# A minibinder for a DksA/TraR zinc finger protein

The target is a protein from Pseudomonadota that contains a DksA/TraR C4-type zinc finger domain. Its binding site consists of a cysteine-bearing loop, a neighboring loop and the flanking helices.

Target sequence: MSQALTAPQLDELKQRLLARRQELHAQMAQNRANLAPAENTAGSVSQDENARLANQTREVDTRLTALDADELARIDRALEAMDAGDYGLCDACGCAIPFERLKIEPMTQHCVACKSAWEHKKGIARA

Starting binder, 64 residues in three helices: PHLSAAQIRRLRGMWRRQYPRIKREFPRLSRAAFERLVEEALAVASRGEPMESFDDFVAERLNQ

A model of the two together, with the target as the first chain:
């Protein structure tokens, strides 16, 4: 029997993704505000030290924005799959991913078998 | 073969839908070149060979 999602199951996952997408958009707007020019702190340390501290802060904020953008891209991809009718299919074999796994990780793209096989192959390929 | 014809059709459709998103990352990627990558990835998948992800498969070939 197919492990296809029921309509209520699909709707539950869709609502969770839509809510998370809204949260990410808000968070990315806040991160953009955090990247706005900040007051110079040169008065407390050398110019080189101030530049290093400012660069470290910018790098952290840039990484956080990139992580949000990556999650947003995965959410949008899952929502597009729901519209296309292929949400919950393994990206490597096309088999249905169980609802229990999608309930835990709604953006998962691989069934356990394919993920395990890839991890095993990586271990062998390194030898 | 490890994949049925239905699974192959599903994968092809799933992957072809990604062209606009992937082209934004690789602006010089033509549709024809992308479709060849899809068929290459399908050949790998149809033999049951593990693939990390379609995105990584494409990136590895386009970054070379």

The structures described here, and every verdict on whether a change strengthens, weakens or maintains binding, come from computation rather than measurement. Each mutant is made from, and compared with, the current lead, which at first is the starting binder.

## The first helix and its surroundings

The L11E mutant ranks far worse. Binder L11, in the first helix, lies against target D91, A92, C93 and G94, whereas the mutant has no reliable placement. Glutamate probably pays a price for burying a charge beside the target's acidic D91.

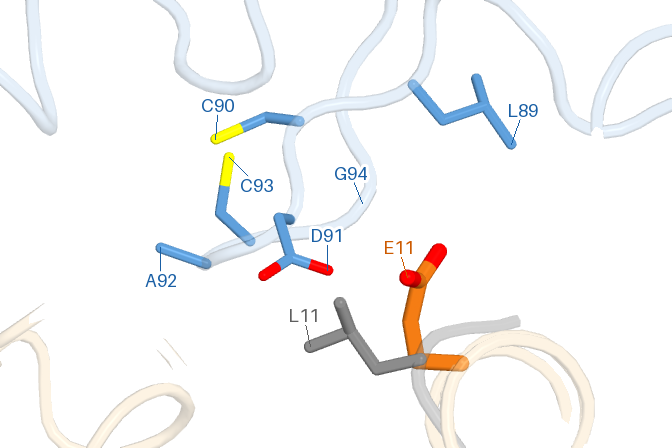
L11E, laid onto the earlier pose, beside target L89 to G94, with the old side chain gray, the new one orange and target residues blue. Dashes in these pictures mark polar contacts in a single prediction; a bond that most other predictions lack is treated as absent in the text.

W15N together with S53L is predicted to bind more weakly. Binder W15 rests on target D91 and hydrogen-bonds to its backbone and side chain, while the binder's loop residue S53 only grazes target D91 and H110. Asparagine may be too short to replace tryptophan, but the new contacts are uncertain and the pair does not separate the two effects.

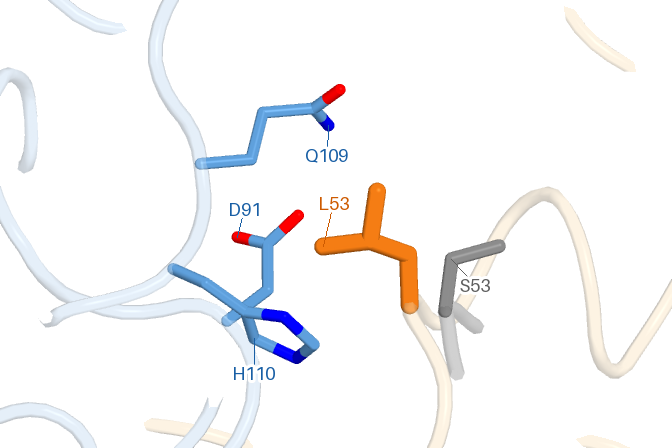
S53L near target D91, Q109 and H110.

Combining A45L with M51I is computed to be unfavorable. In the binder, second-helix A45 has no lasting target contact, and loop residue M51 merely brushes target W118. The mutant cannot be placed with confidence, and such sparse contacts do not explain the loss.

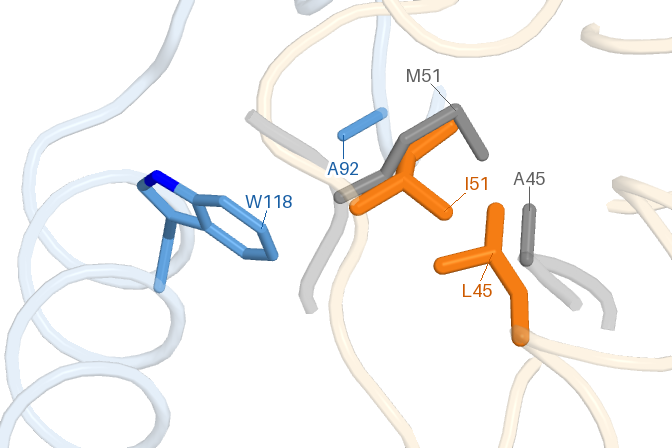
M51I and A45L with target A92 and W118.

With R21E and D55W, predicted binding is weaker. Target R77 lies against the like-charged binder R21 and forms a salt bridge with D55 of the binder's third helix. Glutamate could relieve the repulsion, but tryptophan cannot keep the bridge, and no dependable model shows how these effects balance.

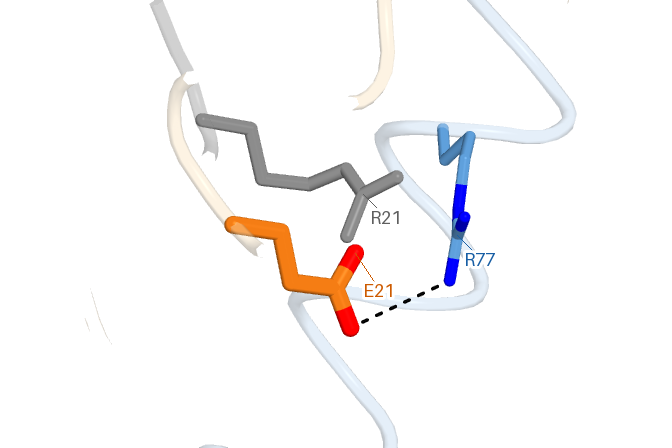
R21E beside target R77.

The mutant carrying M14K and Q18E ranks worse. On the binder's first helix, M14 fits against target D86 and L89, and Q18 just reaches target R77. The new arrangement is uncertain; possibly lysine suits the target's nonpolar L89 less well than methionine, though either change could be responsible.

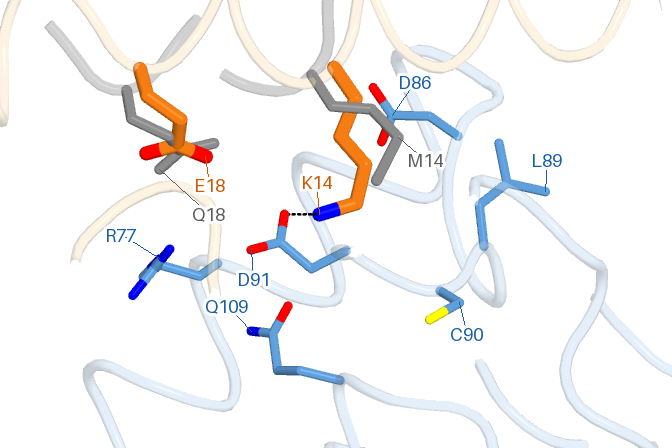
M14K and Q18E among target R77, D86, L89 and D91.

R17M is predicted to bind far more weakly. Binder R17, also in the first helix, touches target A84 and makes a salt bridge with target D86. Methionine offers a long chain without the charge, and the mutant finds no convincing position, suggesting that the bridge matters.

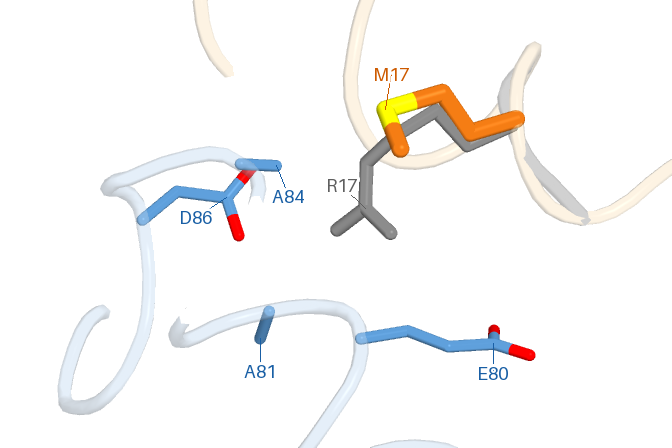
R17M, laid onto the earlier pose, near target E80, A81, A84 and D86.

R21K ranks worse. Lysine retains the positive charge that binder R21 holds near target R77, but lacks arginine's flat guanidinium group. That group may pack better here, although the mutant's contacts are too uncertain to tell.

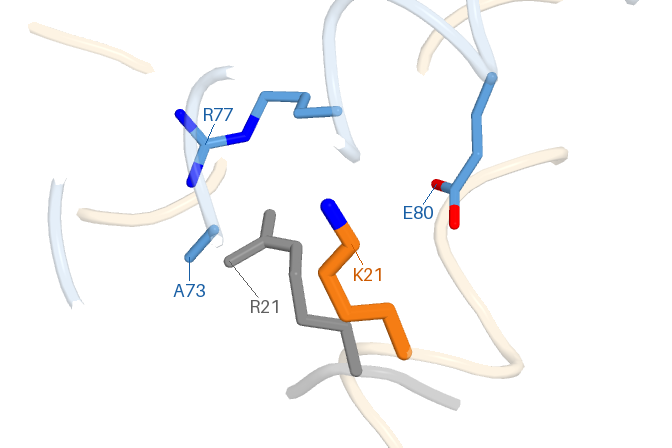
R21K with target A73, R77 and E80.

## The second helix, the loop and the first helix's contact face

On its own, A45L is computed to be strongly unfavorable. Binder A45 makes no steady target contact and the mutant has no trustworthy bound model, so contacts offer no explanation. Leucine might disturb the binder's own packing, though why the loss is smaller alongside M51I is unclear.

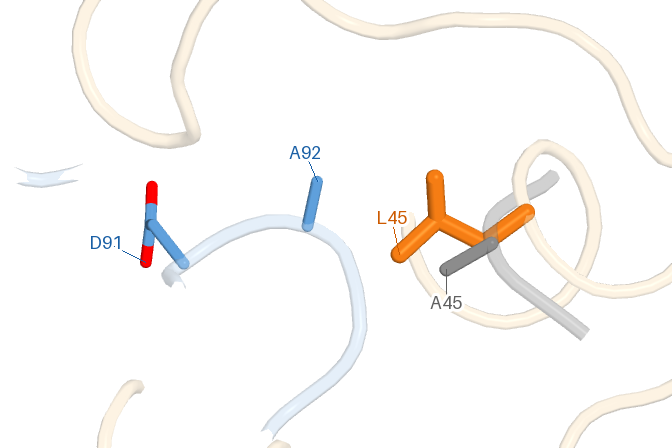
A45L with target D91 and A92.

Predicted binding is much weaker for L11F with E49A. Binder L11 fits against the target's D91 to G94 stretch, while E49, in the binder's loop, only skims target K121. The mutant's placement is unresolved. An aromatic ring may be too bulky at position 11, but a contribution from E49A cannot be excluded.

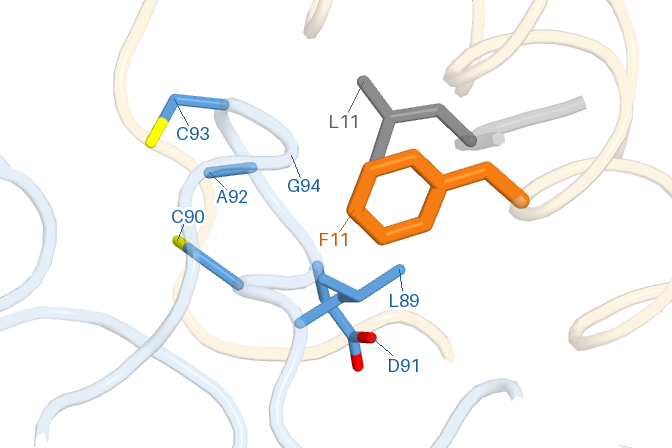
L11F beside target L89 to G94.

R17F ranks far worse. Phenylalanine cannot reproduce the salt bridge from binder R17 to target D86, and no clear binding mode emerges. As with methionine, nonpolar surface seems a poor substitute for charge.

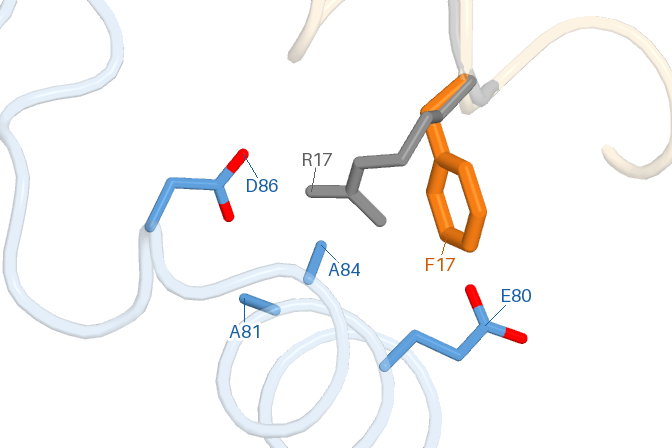
R17F, laid onto the earlier pose, near target E80, A81, A84 and D86.

Pairing R17M with E52F is predicted to bind much more weakly. Besides giving up the bridge to target D86, this mutant alters binder loop residue E52, which leans on target W118 and hydrogen-bonds through its backbone to target H110. The new contacts are uncertain, and since R17M alone causes a large loss, little can be inferred about E52F.

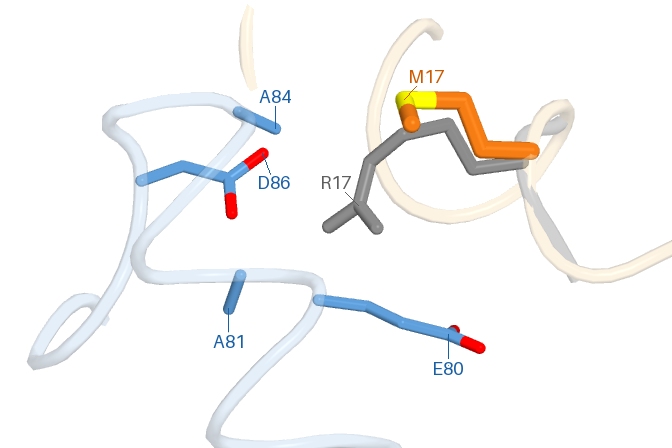
R17M in the double mutant, laid onto the earlier pose, near target E80, A81, A84 and D86.

## The binder's loop and the charges around target R77

S53L alone is predicted to bind more tightly and becomes the current lead. Where serine hardly reaches the target, leucine settles against target D91, Q109 and H110, probably filling unused space between the two target loops. The earlier loss with W15N and S53L therefore points to the removal of binder W15.

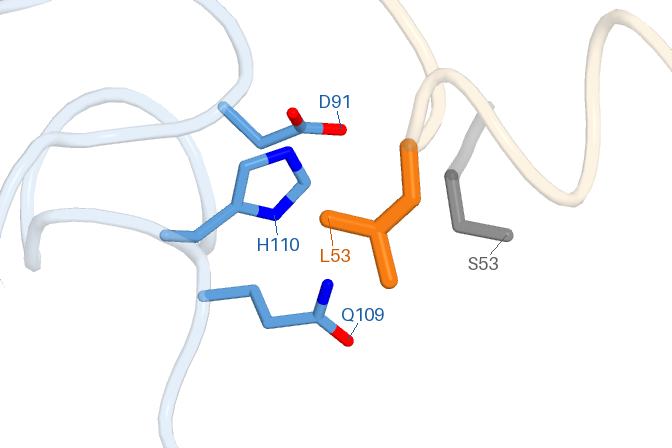
S53L beside target D91, Q109 and H110.

R21E with D55K ranks about the same and is not kept. Binder position 21 goes from repelling target R77 to forming a salt bridge with it, while position 55 does the reverse. The two effects plausibly cancel, even though binder Q18 also gains a hydrogen bond to target D91.

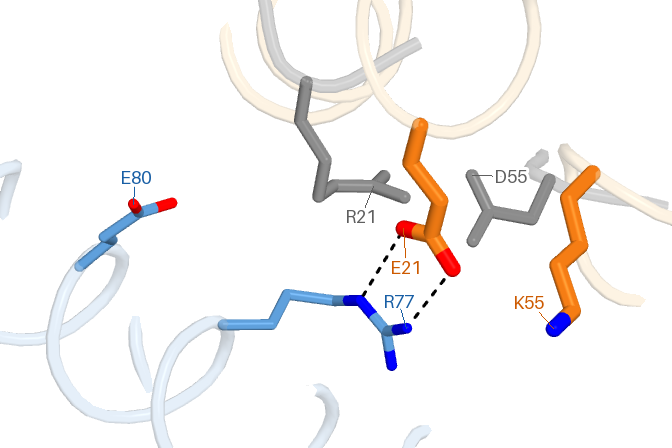
R21E and D55K with target R77 and E80.

Predicted binding is weaker with E52I. Binder E52 rests on target W118, but isoleucine makes only glancing contact with target A92, W118 and K121. Packing is also lost between binder L11 and target D91, and between binder P50 and target W118. A side chain branched close to the backbone may shift the loop.

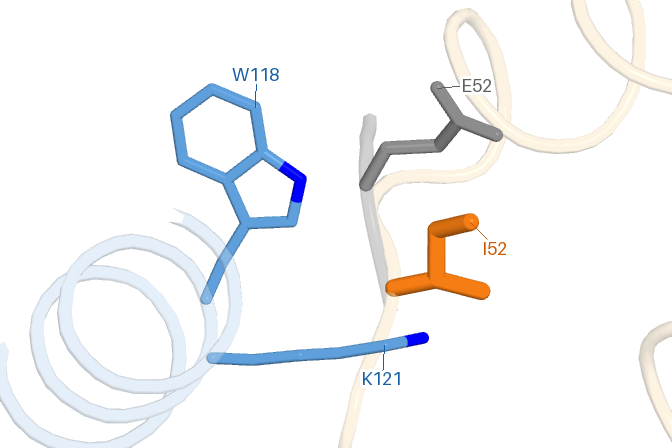
E52I near target W118 and K121.

E52P is computed to be favorable and joins S53L in the current lead. Proline preserves the contact with target W118, while binder W15 loses its packing against target D91, so contacts alone do not explain the gain. Proline's ring restricts the backbone and may hold the loop in a shape suited to binding.

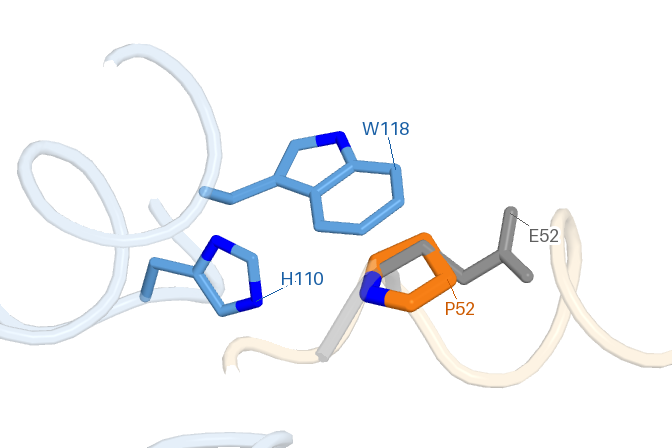
E52P beside target H110 and W118.

## Helix positions around the interface

E35D leaves predicted binding essentially unchanged and is not carried forward. Neither acid makes steady target contact from this position in the binder's second helix, which probably explains why shortening the side chain matters little.

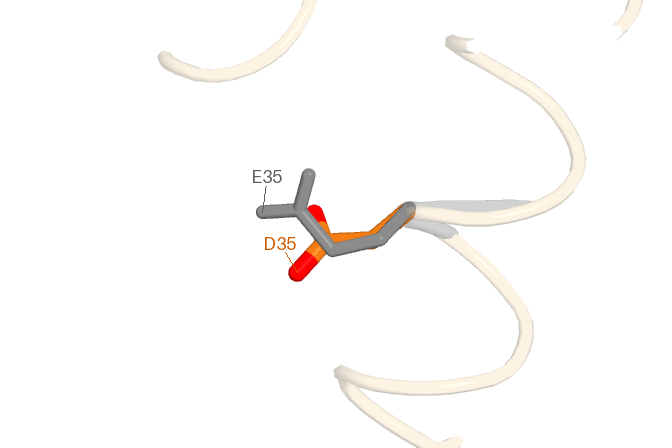
E35D, with no target residue close enough to be drawn.

Q7N with Q18R ranks better, and both first-helix changes enter the current lead. Asparagine keeps the hydrogen bond that binder Q7 makes to the backbone of target C93. At binder position 18, arginine turns a marginal contact with target D91 into a salt bridge. That bridge is the likelier source of the gain, but neither change is tested alone.

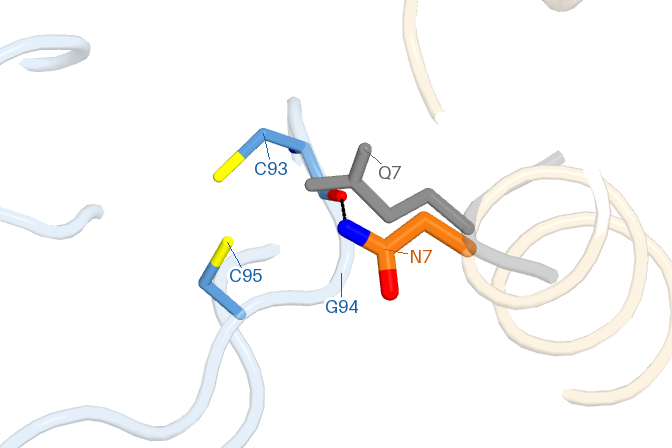
Q7N beside target C93, G94 and C95.

## The assembled interface

The best design carries Q7N, Q18R, E52P and S53L. It ranks far better than the starting binder, and its interface is modelled with confidence.

Final sequence: PHLSAANIRRLRGMWRRRYPRIKREFPRLSRAAFERLVEEALAVASRGEPMPLFDDFVAERLNQ

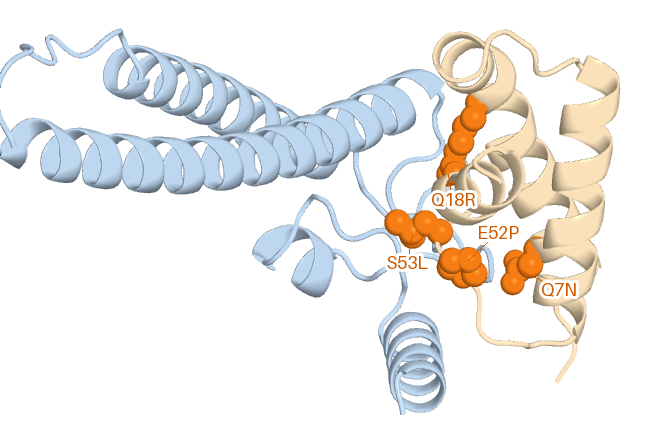
The final complex, with the target pale blue, the binder pale orange and the side chains that differ from the start as orange spheres.

The predictions favor a binder that covers the target's cysteine-bearing loop with nonpolar side chains and surrounds target D91 with polar partners. Binder L3, L11 and M14 supply the cover, while N7 and R10 hydrogen-bond to the loop's backbone. Target D91 takes hydrogen bonds from binder W15 and the F54 backbone, and a salt bridge from binder R18.

Beside this center, complementary charges are favored, especially binder R17 opposite target D86. In the final model, binder R21 also pairs with target E80, and binder E25 and D55 with target R77. In the binder's loop, P50 and P52 lie against target W118, and leucine is preferred to serine at position 53, next to target Q109 and H110.

The predictions disfavor an acid at binder position 11, nonpolar replacements at 17, lysine at 21, isoleucine at 52 and probably a small polar residue at 15. They also disfavor leucine at 45, even though the alanine there has no steady contact with the target.